Client: An aspartate wedged between a phenylalanine and a valine marks this site on the target, a HIT family diadenosine tetraphosphate hydrolase from Corynebacterium camporealensis.

The target is: MASVFTKIIEGDLPGRFVYRDDVCVAFLSIEPLRYGHTLVLPIKEVDRWTDLDTETWAHLNEVAQKVGNAVKDGWSSSRAAYIIAGFDVPHTHIHIFPTDKMEEYDFSKALDADATDPNAMDEAATRIRQHLGTNAEGYPEN

The starting 66-residue minibinder is: DDDDEDRRIERRIFKLKWAIQAVLFRIYREERSPRSDPERLRRLYDRLKALEEDLEEALAERERRR

Co-folded model of the target and the binder:
Amino acid sequence: MASVFTKIIEGDLPGRFVYRDDVCVAFLSIEPLRYGHTLVLPIKEVDRWTDLDTETWAHLNEVAQKVGNAVKDGWSSSRAAYIIAGFDVPHTHIHIFPTDKMEEYDFSKALDADATDPNAMDEAATRIRQHLGTNAEGYPEN
Amino acid sequence: DDDDEDRRIERRIFKLKWAIQAVLFRIYREERSPRSDPERLRRLYDRLKALEEDLEEALAERERRR
């Protein structure tokens, strides 16, 4: 059965994409710890990041670094967080979000999807795309 | 008019798809919780099914207008 992330990648479910290429995608978390909370993941549906082939793993992290800079600069935060947990959706995904303090590393404080402001989510996606140089669908602009 | 109705249908489809995604995340969390409750899981799956049926109806309505 395809993961919820595969359904988003394939267009069966919606996503606010900020990056796309042949190997990986990035889109906003619907349960953000802070606005700007982004998931970076391979298109390949591989449960554990330790099972990814080396080339995919390397590319995933190149993109994660770009997204990390985009959220740090976009929110003027002191850091960009990087977390792989993997206990929810069985599809490798890196949590990237702007952060200023250790207390923000607490998934129990994430906003429920119903508690997010859609306009703030749209603005967050636009801000990240602007810092990444990607279009409204997440593809890099040349 | 027809443009307003088309926008209403598209808004409904997007709302349904977002709701389905949220329920799927709740199901993932419930299935992996050490305090998992079969009754809560059944209610979540019932909610998912209802949303999927509503989405199918909305998609069919959109197709009838095309």
């Amino acid at each position: 059965m395809a993961s919820v992330f595969t359904k988003i990648i394939e267009g069966d479910l919606p996503g606010r994409f900020v990056y796309r290429d042949d190997v990986c995608v990035a889109f906003l978390s619907i349960e953000p710890l802070r606005y700007g909370h982004t998931l970076v993941l391979p298109i390949k549906e591989v449960d554990r990041w330790t099972d990814l082939d080396t080339e995919t793993w390397a590319h995933l992290n190149e993109v994660a670094q770009k997204v990390g800079n985009a959220v740090k600069d976009g929110w003027s935060s002191s850091r960009a967080a990087y977390i792989i947990a993997g206990f929810d959706v069985p599809h490798t995904h890196i949590h990237i979000f702007p952060t200023d303090k250790m207390e923000e590393y607490d998934f129990s404080k994430a906003l429920d999807a119903d508690a997010t402001d859609p306009n703030a989510m749209d603005e967050a996606a636009t801000r990240i795309r602007q810092h990444l140089g990607t279009n409204a669908e997440g593809y890099p602009e040349n | 008019d027809d443009d307003d109705e088309d926008r209403r249908i598209e808004r409904r489809i997007f709302k349904l798809k977002w709701a389905i995604q949220a329920v799927l995340f709740r199901i993932y969390r419930e299935e992996r919780s050490p305090r998992s409750d079969p009754e809560r899981l059944r209610r979540l799956y019932d909610r998912l099914k209802a949303l999927e049926e509503d989405l199918e109806e909305a998609l069919a309505e959109r197709e009838r207008r095309r």

How do they meet?

Consultant: The binder's first helix runs from target L13 and P14, past V4 and I30, to the loop holding that aspartate, D88. All structures and outcomes here are computed, and no experiment supports them.

Client: Taking the best binder so far as the parent, what does I20A do?

Consultant: It underperforms in silico. Binder I20 rests against target L13, and the alanine mutant cannot be placed reliably, suggesting that this hydrophobic contact helps seat the helix.

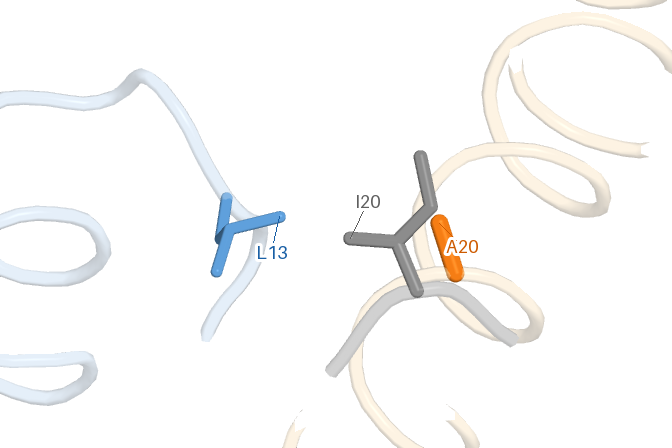
I20A beside target L13, with the old side chain gray, the new one orange and target residues blue. Here and below, any dashes link polar atoms that lie close in one sampled model; some don't hold up in repeat predictions, and the text doesn't count them.

Client: And F25L/L55V?

Consultant: This mutant outperforms in silico and becomes the parent. F25 touches target V4, F5, I30 and V89, while leucine keeps only I30. Binder K17 gains a hydrogen bond to the target's D12 backbone, and binder R26 loses its salt bridge to target D114. Position 55, in the second helix, makes no lasting contact. Leucine may fit more comfortably, but neither mutation is isolated.

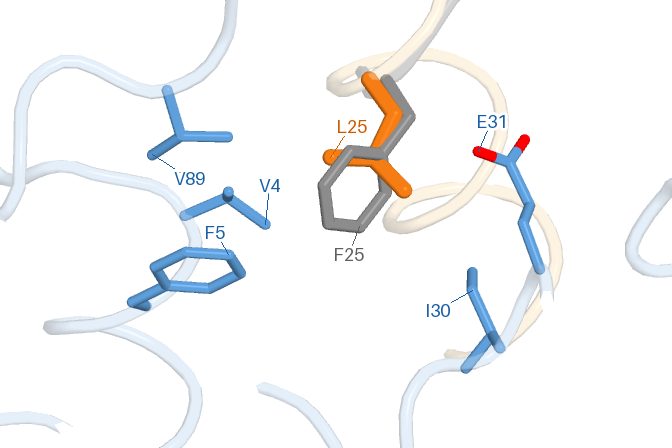
F25L among target V4, F5, I30, E31 and V89.

Client: What about Y28S?

Consultant: It is far more likely to bind, by the model, and is carried forward. Tyrosine lies across target V4, D88, V89 and P90 and hydrogen-bonds to the V4 backbone; serine bonds to the D88 backbone instead. Binder K17 loses its new bond, but L24, L25 and R29 gain packing against target K7, E31 and D88, respectively. Removing the ring probably lets the helix settle closer.

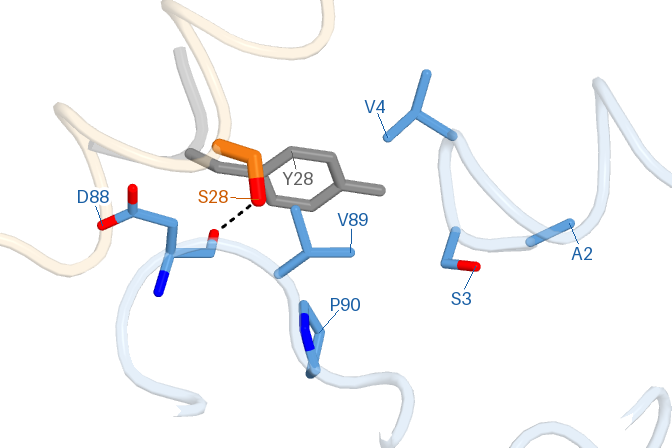
Y28S with target V4, D88, V89 and P90.

Client: How does L25I/S28E fare?

Consultant: The pair is predicted to be severely damaging. Position 25 trades target I30 and E31 for V4, while E28 meets target P90 without serine's hydrogen bond. Binder W18 and L24 also lose contacts. Glutamate near target D88 may be repelled, though isoleucine's branching could contribute.

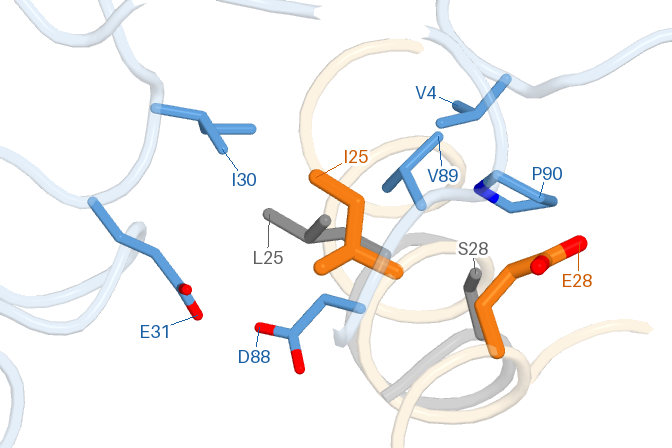
L25I/S28E with target V4, I30, E31, D88 and P90.

Client: And E10A/R62Q?

Consultant: It is predicted to be tolerated, without gain, so the parent stays. Neither position engages the target steadily, before or after.

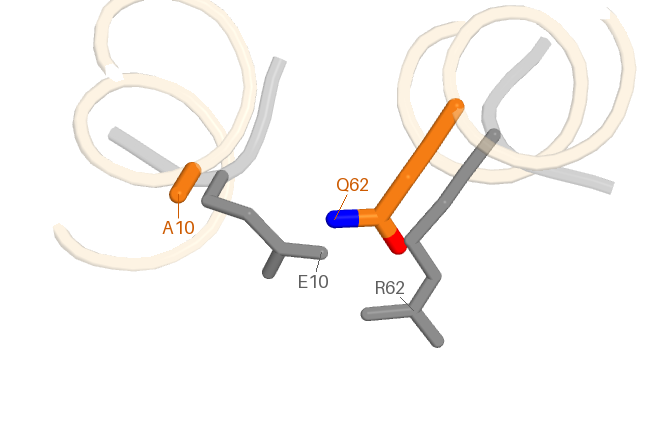
E10A/R62Q, with no target residue near enough to draw.

Client: What happens with L24F?

Consultant: Binding is less likely, by the model. Phenylalanine keeps leucine's contacts with target V4 and K7 and adds L13. The extra contact doesn't explain the decline; perhaps the ring is too bulky.

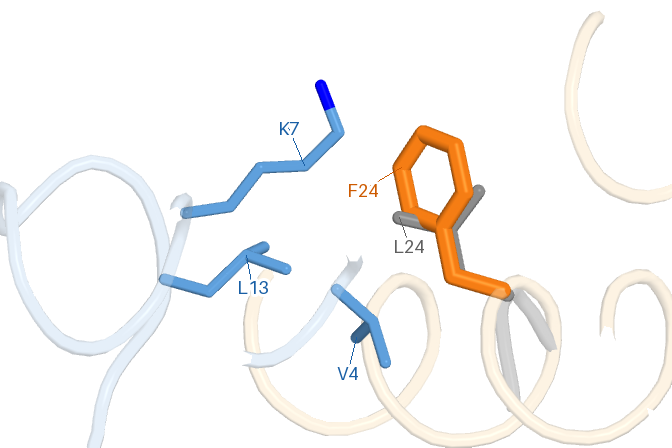
L24F beside target V4, K7 and L13.

Client: And L24R/R26Y/R29K?

Consultant: This mutant underperforms badly in silico, with no dependable placement. In the parent, L24 lies against target V4 and K7, R26 grazes target D112 and D114, and R29 forms salt bridges with target E31 and D88. Charging a hydrophobic contact or losing arginine's forked tip could each be costly.

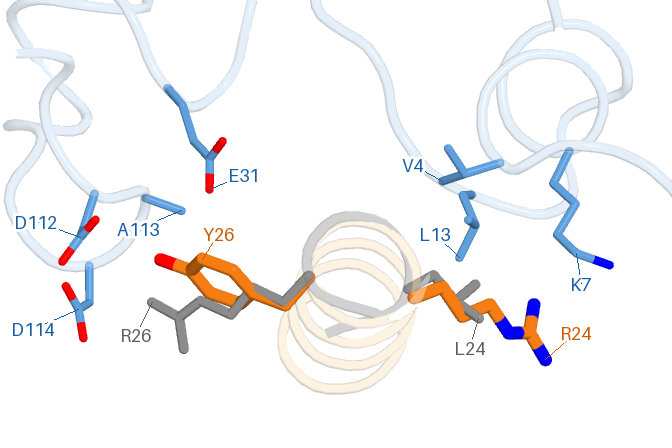
R26Y and L24R laid onto the parent's pose, near target V4, K7, D112 and D114.

Client: What of F14R/Q21A/E53R?

Consultant: It is predicted to be advantageous and becomes the parent. Q21 touches target I8, L13 and I30 and hydrogen-bonds to the P14 backbone; alanine retains only L13. Position 14 loses a faint touch on target P14, and 53 stays off the interface. Burying a polar amide may cost more than its bond repays, but the credit cannot be divided.

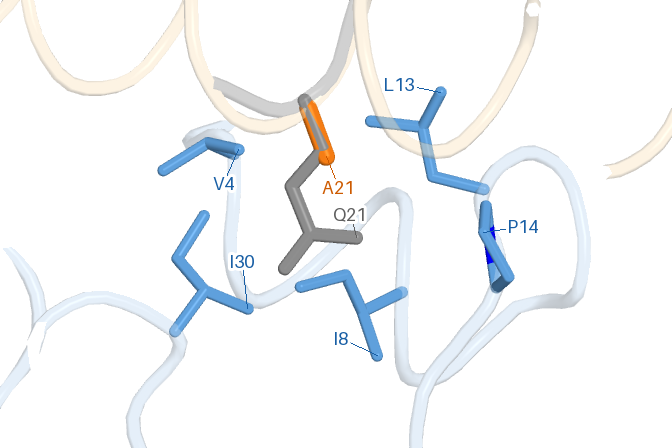
Q21A among target V4, I8, L13, P14 and I30.

Client: And A22G?

Consultant: It performs on a par in silico and isn't kept. Alanine only brushes target I30 and A113, and glycine still brushes I30, so there seems little to lose.

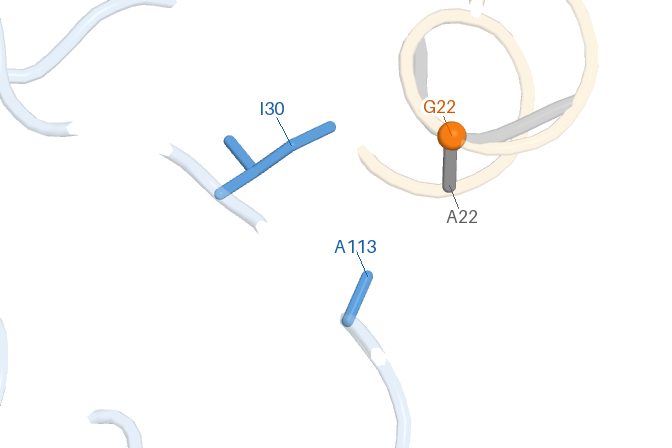
A22G beside target I30 and A113.

Client: How about D1S/R26K?

Consultant: Binding is about as likely, by the model, so the parent stands. R26 now forms a salt bridge with target D112, which lysine preserves. Position 1 has no steady partner either way.

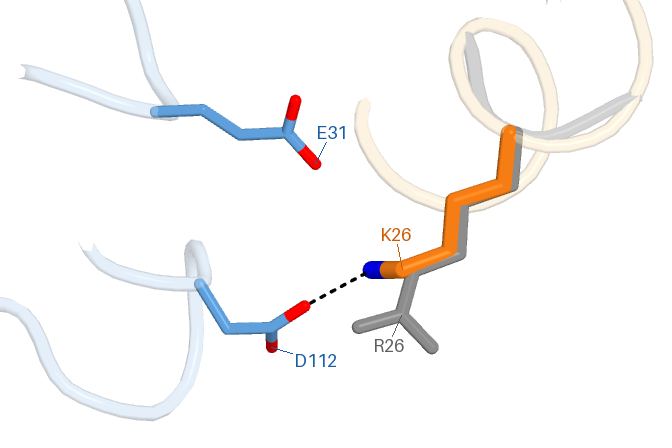
R26K near target E31 and D112.

Client: And D1S/R26K/K49R?

Consultant: This too is predicted to be tolerated, and isn't adopted. The bridge to target D112 persists, and position 49 swaps one positive residue for another outside the interface.

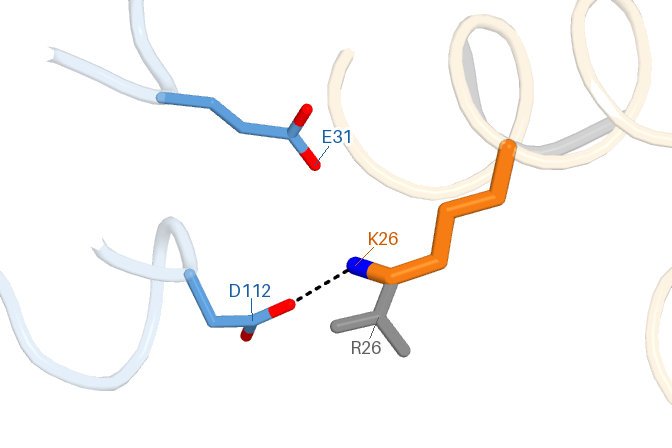
R26K in this mutant, with target E31 and D112.

Client: What does W18I/R29D do?

Consultant: It makes binding far less likely, by the model. W18 spans target P14, G15, R16 and I30; isoleucine reaches only I30. Aspartate at 29 loses the bridges to target E31 and D88, which probably repel it. Binder A21, L25 and R32 also lose packing. Either mutation could be responsible.

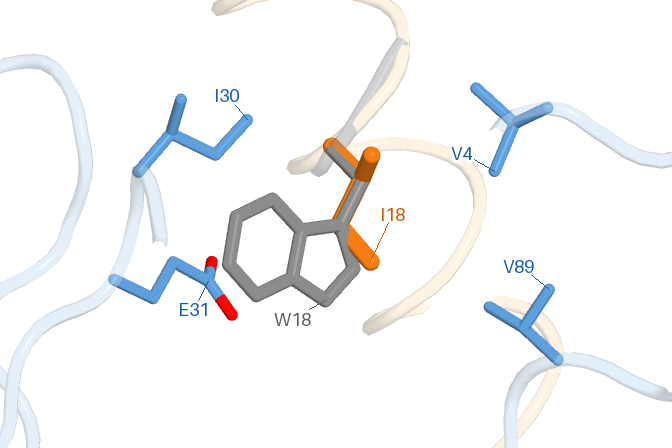
W18I, with the old binder laid onto the new pose, near target V4, I30, E31 and V89.

Client: And W18M/A22I/L25M?

Consultant: The combination is predicted to be damaging. M18 keeps only target P14, I22 presses on target I30 and A113, and M25 leaves target I30 and E31 for V4 and F5. Lost coverage, crowding or redirected packing might explain it.

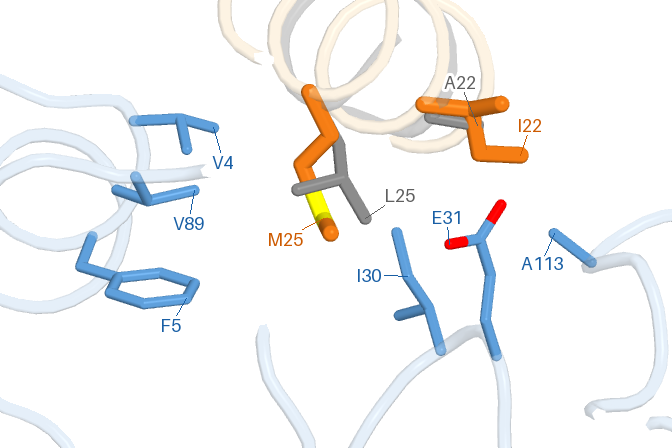
L25M and A22I with target V4, F5, I30, E31 and A113.

Client: What about W18E/A21E/R29N?

Consultant: In silico it underperforms sharply, and no trustworthy arrangement emerges. Glutamates replace side chains lying on the hydrophobic stretch around target L13 and P14, while asparagine cannot form R29's salt bridges. All are plausible causes.

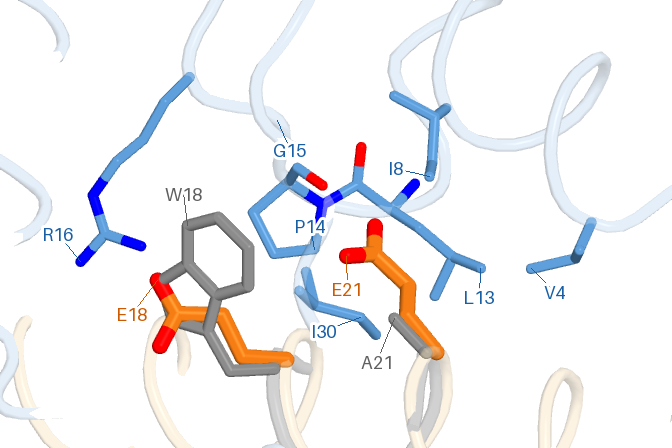
W18E and A21E laid onto the parent's pose, near target L13, P14, R16 and I30.

Client: And K17F?

Consultant: It matches the parent in silico and is left behind. Both side chains lean on target P14, and binder L24 picks up target L13. Lysine's hydrocarbon stem apparently serves as well as a ring.

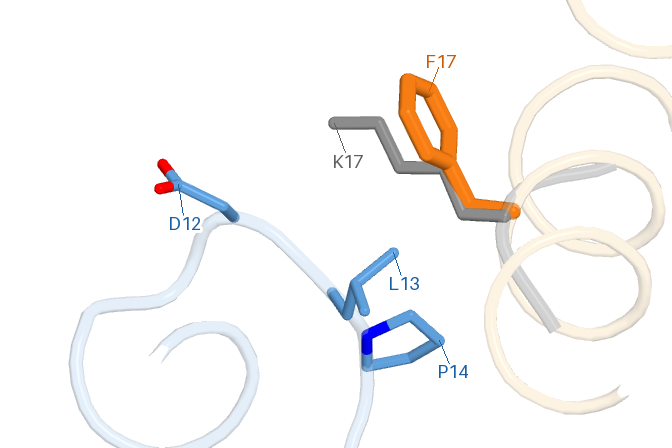
K17F beside target D12, L13 and P14.

Client: How does K17I/L24E/R32K come out?

Consultant: It is predicted to be highly damaging, leaving the binder's position uncertain. The parent's K17 touches target P14, and its L24 touches target V4 and K7. Binder R32 bridges to target D47, hydrogen-bonds to the F87 backbone and lies along F87, D88 and P90. Lysine may not reproduce that network, and a charge at 24 is again suspect, but nothing separates the mutations.

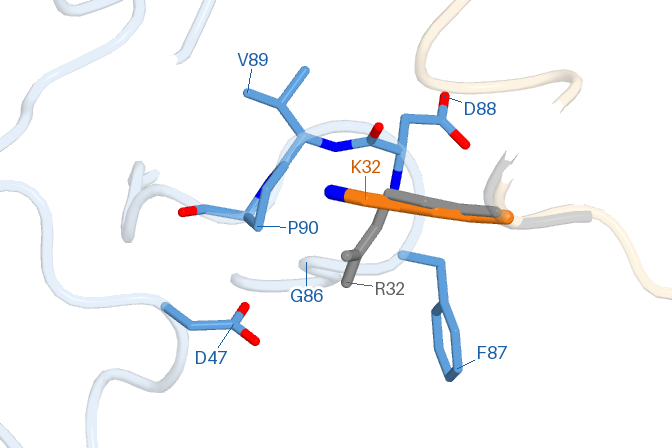
R32K laid onto the parent's pose, near target D47, F87, D88 and P90.

Client: And R7A/E10A/W18M?

Consultant: By the model, it is about equally likely to bind, so the parent remains. Positions 7 and 10 have no steady partners. M18 holds target P14 but gives up G15, R16 and I30; binder A21 loses target L13, and binder R14 nears the like-charged target R16. Methionine seems adequate nonetheless, which points toward A22I or L25M in the earlier W18M mutant.

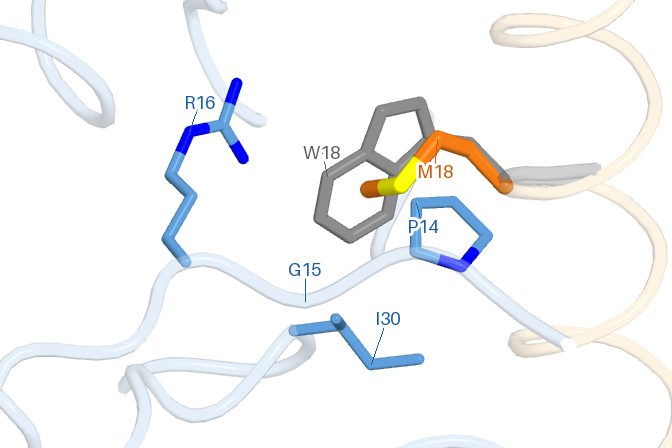
W18M with target P14, G15, R16 and I30.

Client: What about R26K/S28A/R29N?

Consultant: It underperforms in silico. A28 touches target V89 but lacks serine's bond to the D88 backbone, and N29 only skims target E31 and D88. Binder K26 adds a bridge to target E31, and binder R32 adds bonds to the target's G86 and D88 backbones. Since R26K is tolerated elsewhere, the cost probably lies at 28, 29 or both.

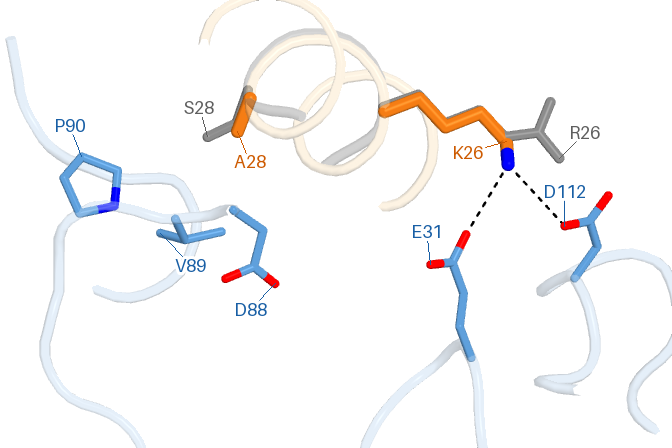
R26K and S28A with target E31, D88, V89 and D112.

Client: Which design is best overall?

Consultant: The one carrying F14R/Q21A/F25L/Y28S/E53R/L55V, which far outperforms the start in silico and has a confidently predicted interface.

Its sequence is: DDDDEDRRIERRIRKLKWAIAAVLLRISREERSPRSDPERLRRLYDRLKALERDVEEALAERERRR

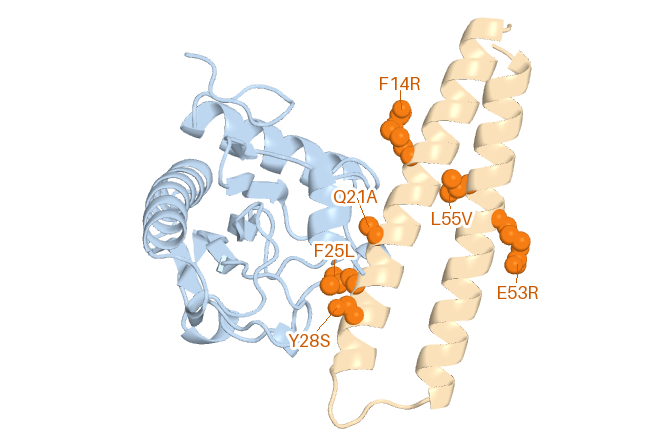
The final complex, with the target pale blue, the binder pale orange and side chains that differ from the start as orange spheres.

Client: So what does this target want from a binder?

Consultant: The predictions favor a helical face that runs from hydrophobic to positively charged. Binder K17, W18, I20 and A21 cover the region around target L13 and P14, with phenylalanine tolerated at 17 and methionine at 18. Leucines suit 24, against target V4 and K7, and 25, against target I30 and E31.

The clearest single gain is serine at 28, small and able to hydrogen-bond to the target's D88 backbone. Around it, the predictions favor arginines at 29, for target E31 and D88, and 32, for target D47 and the F87 backbone, with arginine or lysine at 26 for target D112.

They disfavor trimming binder I20 to alanine, phenylalanine at 24 and tyrosine at 28. Combined mutants also argue, less directly, against any charge at 24 and against acids at 18, 21, 28 or 29. Fit appears to matter more than how many target residues a side chain touches.